The starting design was a 69-residue minibinder whose first two helices lay against the strands and adjoining loops of a tail terminator from Nocardiaceae, possibly a single domain of that protein. All structures and binding outcomes described here were computed, and none was measured.

Target: MNAPVPFAPGALREFLIGNPDFTVLVDAANVTTRELPDPLRSPCVTIRVPGNVGVDPMLRRPMLVINAWVPPVKITKSPLDPDEEAWNIAALAGQLIGRARNVRFRESVWSGEWKTGPVVPDPDVKRGVDSPLYRAFIAVELKLREKPAR

Starting design: SFEQALRFARNLLDRFVEDAERGEESNAEEDIAQVLAFLEEAFSPEVVERLLGSEEFQEAIEEFRRRIQ

Predicted complex (target, then binder):
């Protein structure tokens, strides 16, 4: 049976939520390949392949954006600056993924590379100027291959 | 902001050049398309539109093409 094309965002999600140092910063339930929750009540990570819907020109070497989102201090109750909190989450993801070698995911094996970032854009105010979302993001690449034939 | 988006684009292009110099397979137009996709994913439409129309971005793309050839 031919192996399906691996879902790279799912590979990263599974990897990150399996790391205790990462889940101290972001609850596993808040590491998602889907939409950012509304309202955002705690730090969240979104993992996406940027580009056109249904098109992935580098199926074996996909590039992904990982965003760390942090709500305002009034919500997190954290003593840490939300920009710094977002930075810490994104940077740890970059370190973990960049050091990942031969990680199994379903019918594939992947190794990771931290390409660039973190970048800390201005807070996102689409949900209201009184409810900014703080964000940091990185670009990563996965080098995927099928498991060896047995 | 515009400055962050420009810096991000330059950094990613520089990384693609470094990868190509290490012998990784590369295609300049695919790399440029990837940068554009990241910009649209990571920055507001207003910032992206300003960046794409800027001389700074056009110069970065032209330099990238020269370096990757």

On binder helix 1, F8, L12 and F16 lay across target T116, V119, F137 and M63. On helix 2, F38 nestled among target P50, M63, L64, V65 and A139. Charged binder residues bordered this largely nonpolar patch, including R15, D19 and R22 near target E113 and K115.

The first variant was A42V/I61V. Binder A42, on helix 2, rested on target F137 and hydrogen-bonded to R135 through its backbone, while binder I61, on helix 4, made no lasting contact. The prediction was a gain in affinity. V42 kept these contacts and added target V65, suggesting that it filled spare nonpolar space, although neither edit was tested alone. Both were carried forward in the current lead.

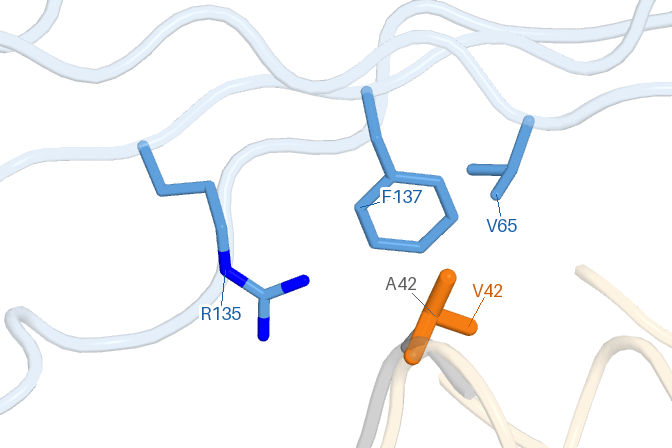
A42V beside target V65, R135 and F137, with the old side chain gray, the new one orange and target residues blue, as in all close-ups. The close-ups each come from a single predicted structure, whose polar contacts are dashed; the discussion ignores those that don't recur across predictions.

L12Q/R15K changed helix 1, where L12 grazed target M63, K115 and T116, and R15 paired with target E113 and hydrogen-bonded to the W114 and K115 backbone. Predicted binding came out much weaker than for the current lead. K15 lost those polar bonds, and Q12 placed an amide beside the nonpolar patch, where it may have been poorly accommodated.

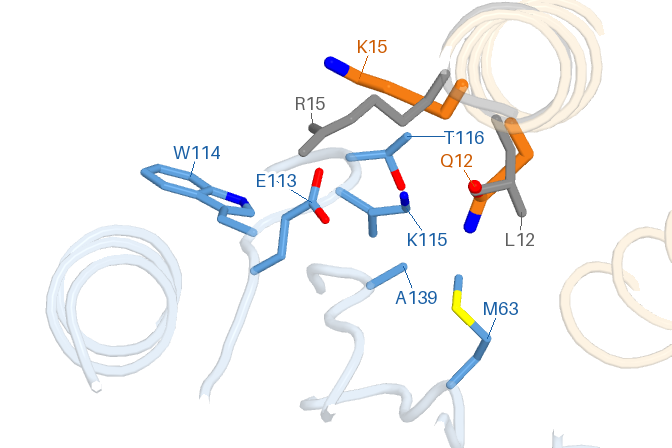
L12Q and R15K with target M63, E113, W114, K115, T116 and A139.

F38M/V42I replaced the central aromatic ring of helix 2 and the valine touching target V65 and F137. The pair was predicted to impair binding severely. I42 reproduced the valine's contacts, but M38 no longer reached target L64. A flexible methionine may have filled the site less well than a ring, though the larger isoleucine could also have contributed.

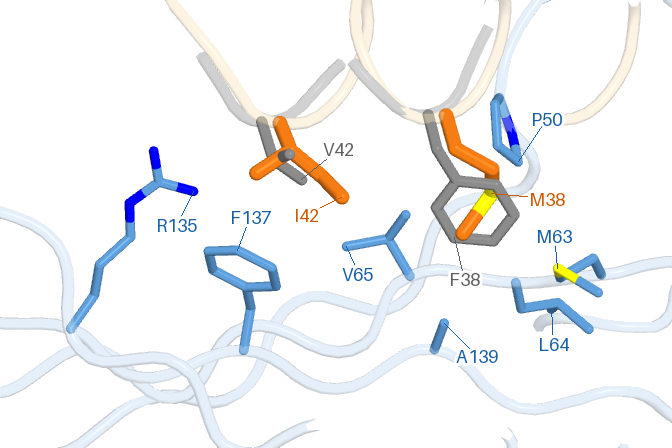
F38M and V42I with target P50, M63, L64, V65, R135, F137 and A139.

In Q4N/E41Q, the original Q4 hydrogen-bonded to the backbone of target V120, and E41 formed a salt bridge with target R48 while lying against P50 and V65. A large loss in affinity was forecast. The shorter N4 touched target V119 without making the hydrogen bond, and neutral Q41 lost R48. Losing polar anchors on both helices probably accounted for the result.

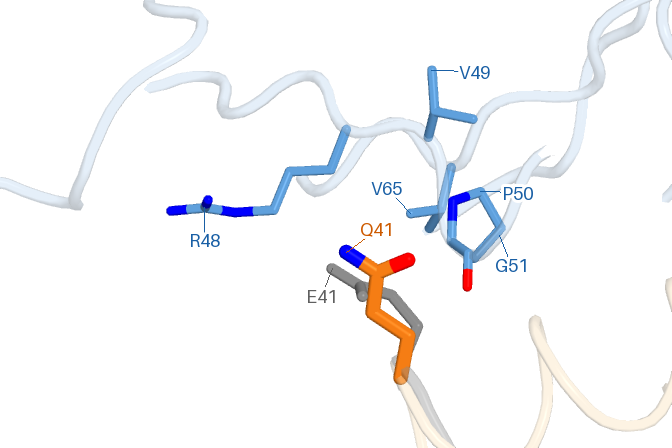
E41Q with target R48, V49, P50, G51 and V65.

Q34M/E40R altered helix 2, where Q34 lay on target M63 and E40 had no persistent partner. Modelled binding was stronger than for the current lead. M34 bridged target V53 and M63, plausibly extending the nonpolar interface, whereas R40 made no stable contact. The gain came despite the loss of binder R15's salt bridge to target E113. Both edits joined the current lead.

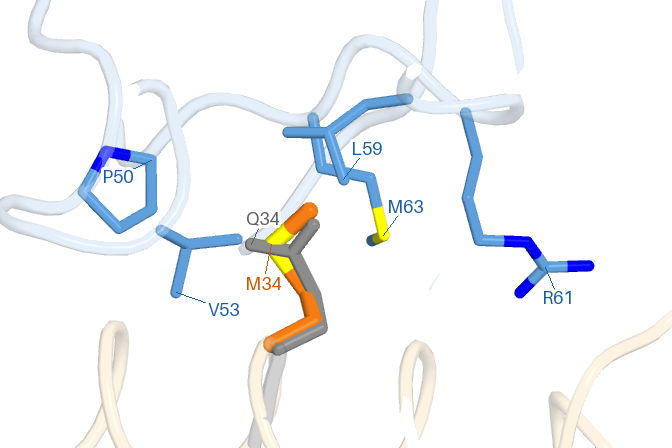
Q34M with target P50, V53, L59, R61 and M63.

E25P/F38V changed a binder loop residue resting on target R60, together with the central phenylalanine. The pair was expected to weaken binding. P25 only brushed target R61, and V38 retained just P50. Valine was probably too short to reach the strand surface, and proline may also have constrained the loop.

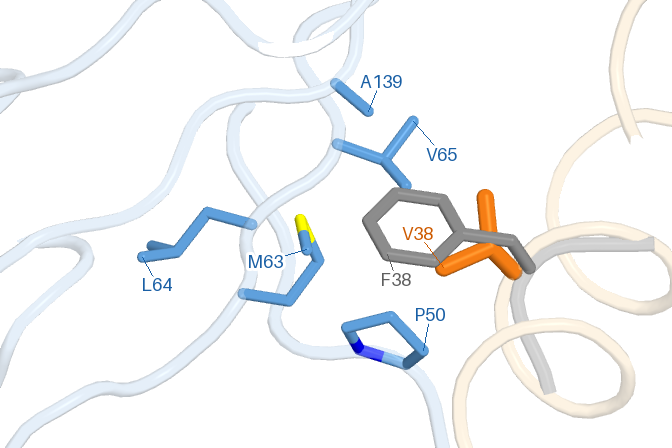
F38V with target P50, M63, L64, V65 and A139.

F8L/L12V shrank neighboring side chains on helix 1: F8, which covered target T116, F137 and A139, and L12, which lightly touched target M63, K115 and T116. The computed result was a steep drop in affinity. The binder could not be placed reliably, so new contacts could not be assigned. Reduced bulk may have undermined the seating of the helix or the binder's own fold.

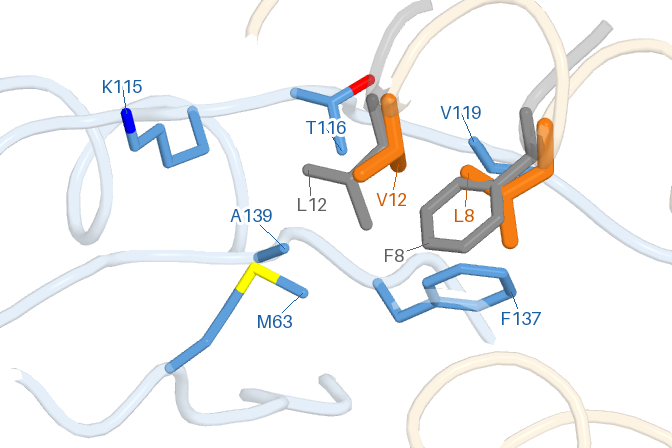
F8L and L12V with target M63, K115, T116, V119, F137 and A139.

E24Y/R40S replaced the loop glutamate that formed salt bridges with target R61 and K143, along with the unengaged R40. Predicted binding fell far below that of the current lead. Y24 lay against K143 and hydrogen-bonded to it, while S40 had no partner. Tyrosine apparently could not replace a negative charge between these basic residues, though serine may also have destabilized helix 2.

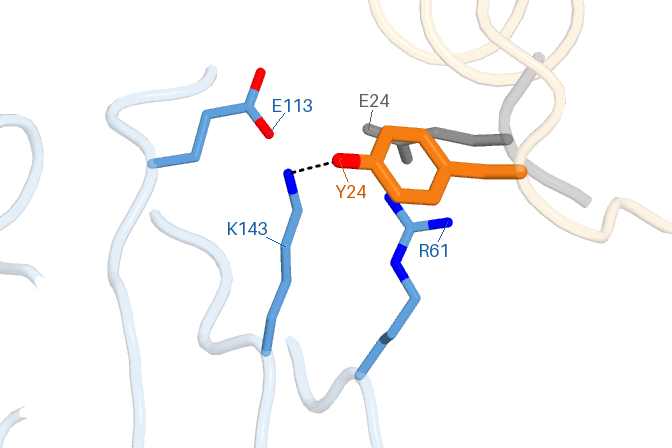
E24Y with target R61, E113 and K143.

In E30Y/F43L, the original E30 skimmed target R60, and F43, just beyond helix 2, lay against target F137. The edits were predicted to harm binding greatly. Y30 made only glancing contact with target V53 and R61, and L43 lost hold of F137. The missing aromatic pairing was a likely contributor, but binder D19 also lost a salt bridge to target R61.

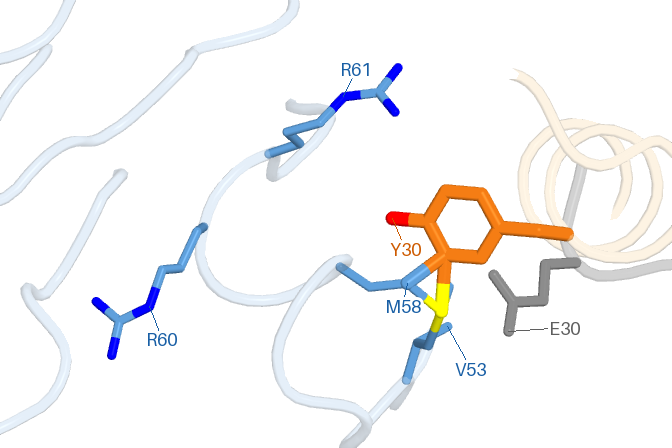
E30Y with target V53, M58, R60 and R61.

L12W/F38M enlarged the leucine that lightly touched target M63, K115 and T116, and again removed the ring seated between P50 and A139. The modelled loss in affinity was large, and no dependable binding arrangement emerged. Tryptophan may have crowded the interface, but methionine at position 38 had already accompanied a large predicted loss.

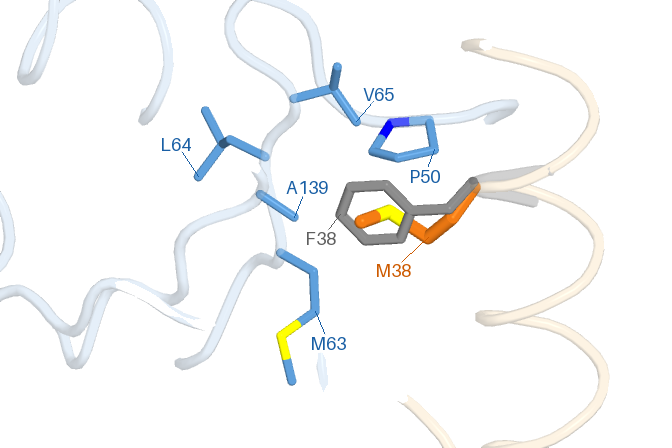
F38M with target P50, M63, L64, V65 and A139.

Q4W/D31N changed Q4, which touched target V119 and bonded to the V120 backbone, and D31 on helix 2, which paired with target R61. Computed binding was much weaker than for the current lead. W4 kept V119 but lost the hydrogen bond, and neither N31 nor binder D19 bridged to R61. Added bulk seemingly did not make up for these polar interactions.

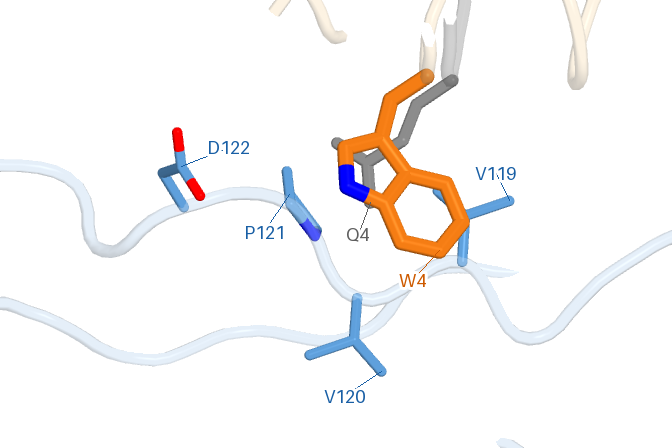
Q4W with target V119, V120, P121 and D122.

F16D/E41I replaced the ring lying on target R61 and M63 and the glutamate paired with target R48. The combination was expected to impair binding sharply. D16 found a salt bridge to target K115 but gave up the ring's contacts. I41 kept target P50 and V65 and, like Q41 earlier, lost R48, consistent with a need for negative charge there.

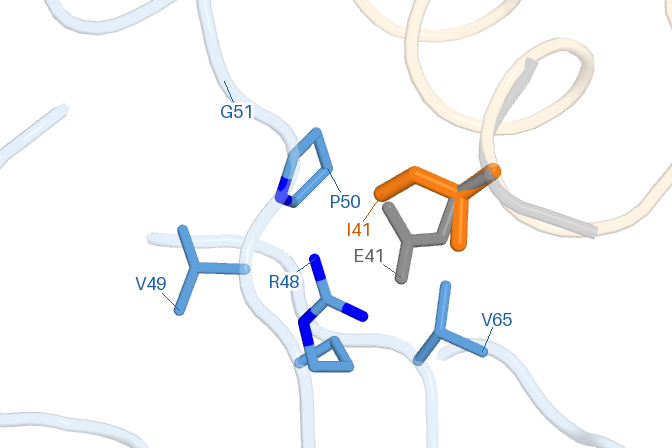
E41I with target R48, V49, P50, G51 and V65.

E30H/M34S altered E30, at the fringe of target R60, and M34, which spanned target V53 and M63. The prediction was a loss in affinity. Neither new side chain held a contact with the target. Serine presumably left the nonpolar surface uncovered, supporting a role for methionine without isolating it.

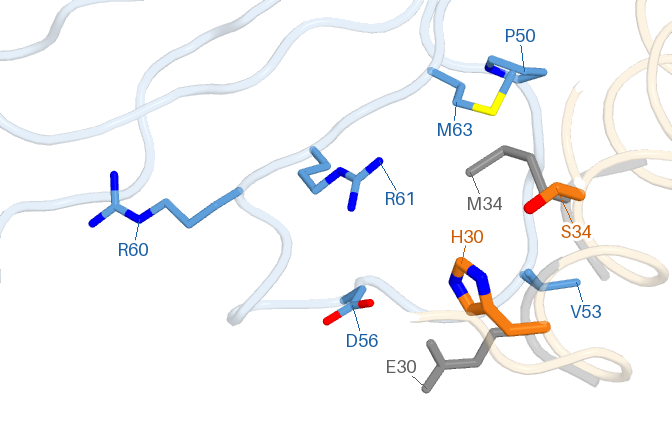
E30H and M34S with target P50, V53, D56, R60, R61 and M63.

R15K/F16L changed the arginine bonded to the backbone of target W114 and K115 and the phenylalanine on target R61 and M63. Modelled binding came out weaker than for the current lead. K15 still lay against K115 without the hydrogen bonds, and L16 scarcely reached M63. As with F16D, losing the broad ring may have loosened this part of helix 1.

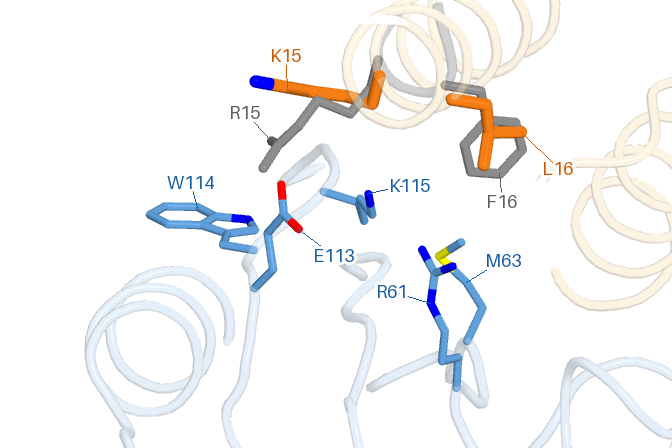
R15K and F16L with target R61, M63, E113, W114 and K115.

In M34R/A37L, the original methionine covered target V53 and M63, and the alanine sat on target P50. The pair was predicted to reduce binding. R34 traded V53 for target M58 and a hydrogen bond to the R61 backbone, while L37 stayed on P50. The contacts alone did not explain the outcome, though a positive charge near target R61 or crowding at P50 might have.

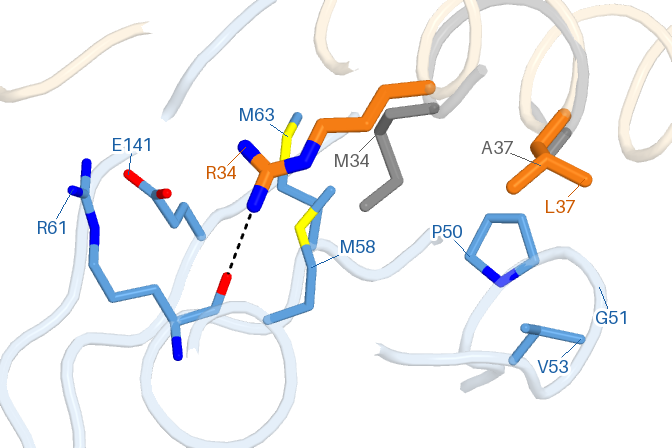
M34R and A37L with target P50, G51, V53, M58, R61, M63 and E141.

E24M/F38Y removed the charge facing target R61 and K143 and added a hydroxyl to the central ring beside target L64. A large loss in affinity was computed. Y38 kept the phenylalanine's contacts and hydrogen-bonded to the L64 backbone, whereas M24 merely rested on R61. The lost salt bridges were a likely cause, as with E24Y, although burying the hydroxyl may also have been costly.

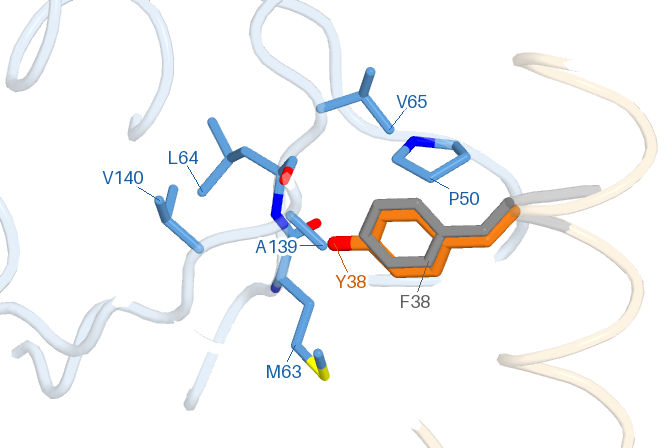
F38Y with target P50, M63, L64, V65, A139 and V140.

A37G/F38H changed adjacent residues on target P50, with F38 also reaching M63, L64, V65 and A139. Predicted binding was far weaker than for the current lead. G37 only grazed target P50 and G51, and H38 bonded to the M63 backbone but lost L64 and A139. The smaller, polar ring probably suited the site poorly, and glycine tends to destabilize helices.

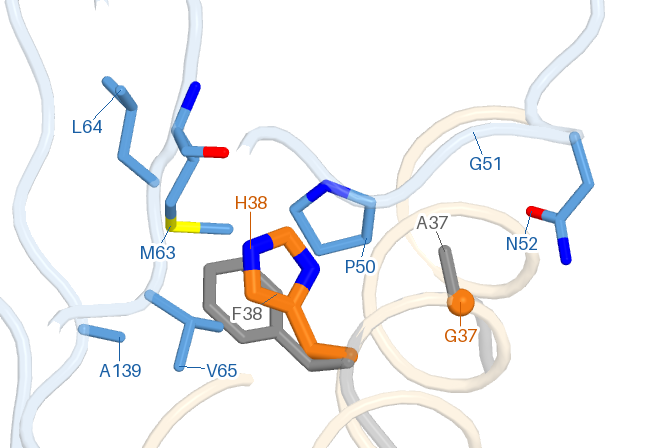
A37G and F38H with target P50, G51, N52, M63, L64, V65 and A139.

R15K/R40Q combined a change to the arginine bonded to the target W114 and K115 backbone with one at the noncontacting position 40. It was predicted to make essentially no difference to binding, and the current lead was retained. K15 again lost the hydrogen bonds, Q40 had no partner, and binder D31 gained a salt bridge to target R60. This tolerance suggested that L12Q and F16L drove the earlier losses seen with R15K, although L12Q was tested when R15 still paired with target E113.

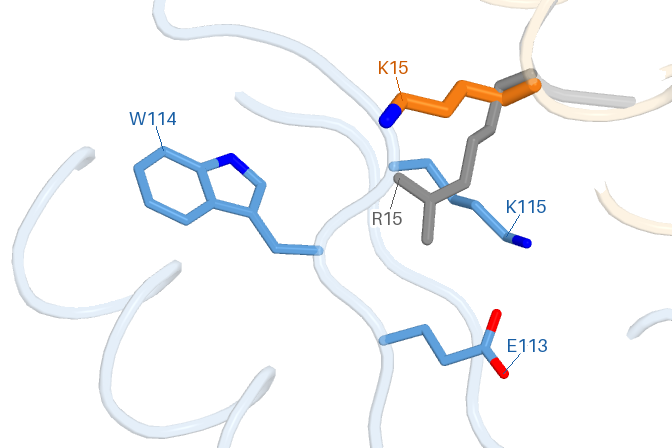
R15K with target E113, W114 and K115.

The best design overall carried Q34M/E40R/A42V/I61V. Its interface was modelled with confidence, and its predicted binding was far stronger than that of the starting design.

Final design: SFEQALRFARNLLDRFVEDAERGEESNAEEDIAMVLAFLREVFSPEVVERLLGSEEFQEAVEEFRRRIQ

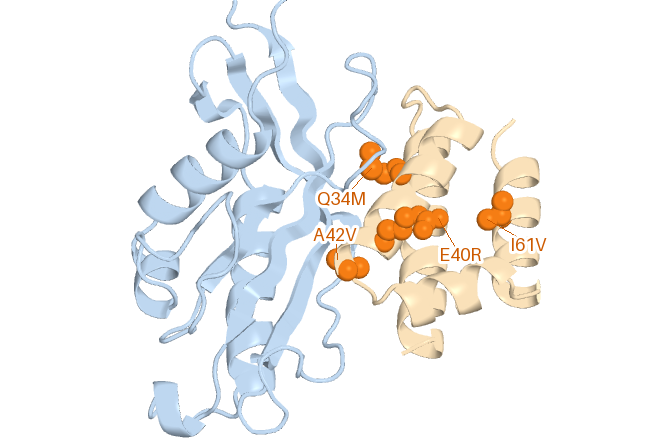
The final complex, with the target pale blue, the binder pale orange and side chains that differ from the start shown as orange spheres.

Because edits came in pairs, individual preferences remained inferences. The predictions favored a nonpolar center built on binder F38, over target P50, M63, L64, V65 and A139, flanked by aromatic rings at binder positions 8, 16 and 43. They also favored methionine at 34 to span target V53 and M63, valine at 42 against target V65 and F137, alanine at 37 and leucine at 12. Around this center, they favored acidic residues at binder 24, 31 and 41, facing target K143, R61 and R48, and glutamine at 4 to reach the target V120 backbone. Binder positions 15 and 40 appeared to tolerate lysine and glutamine, respectively. The changes to avoid, by these predictions, were shrinking the aromatic side chains, making the center more polar and neutralizing the acidic anchors, even where the variant gained a new hydrogen bond.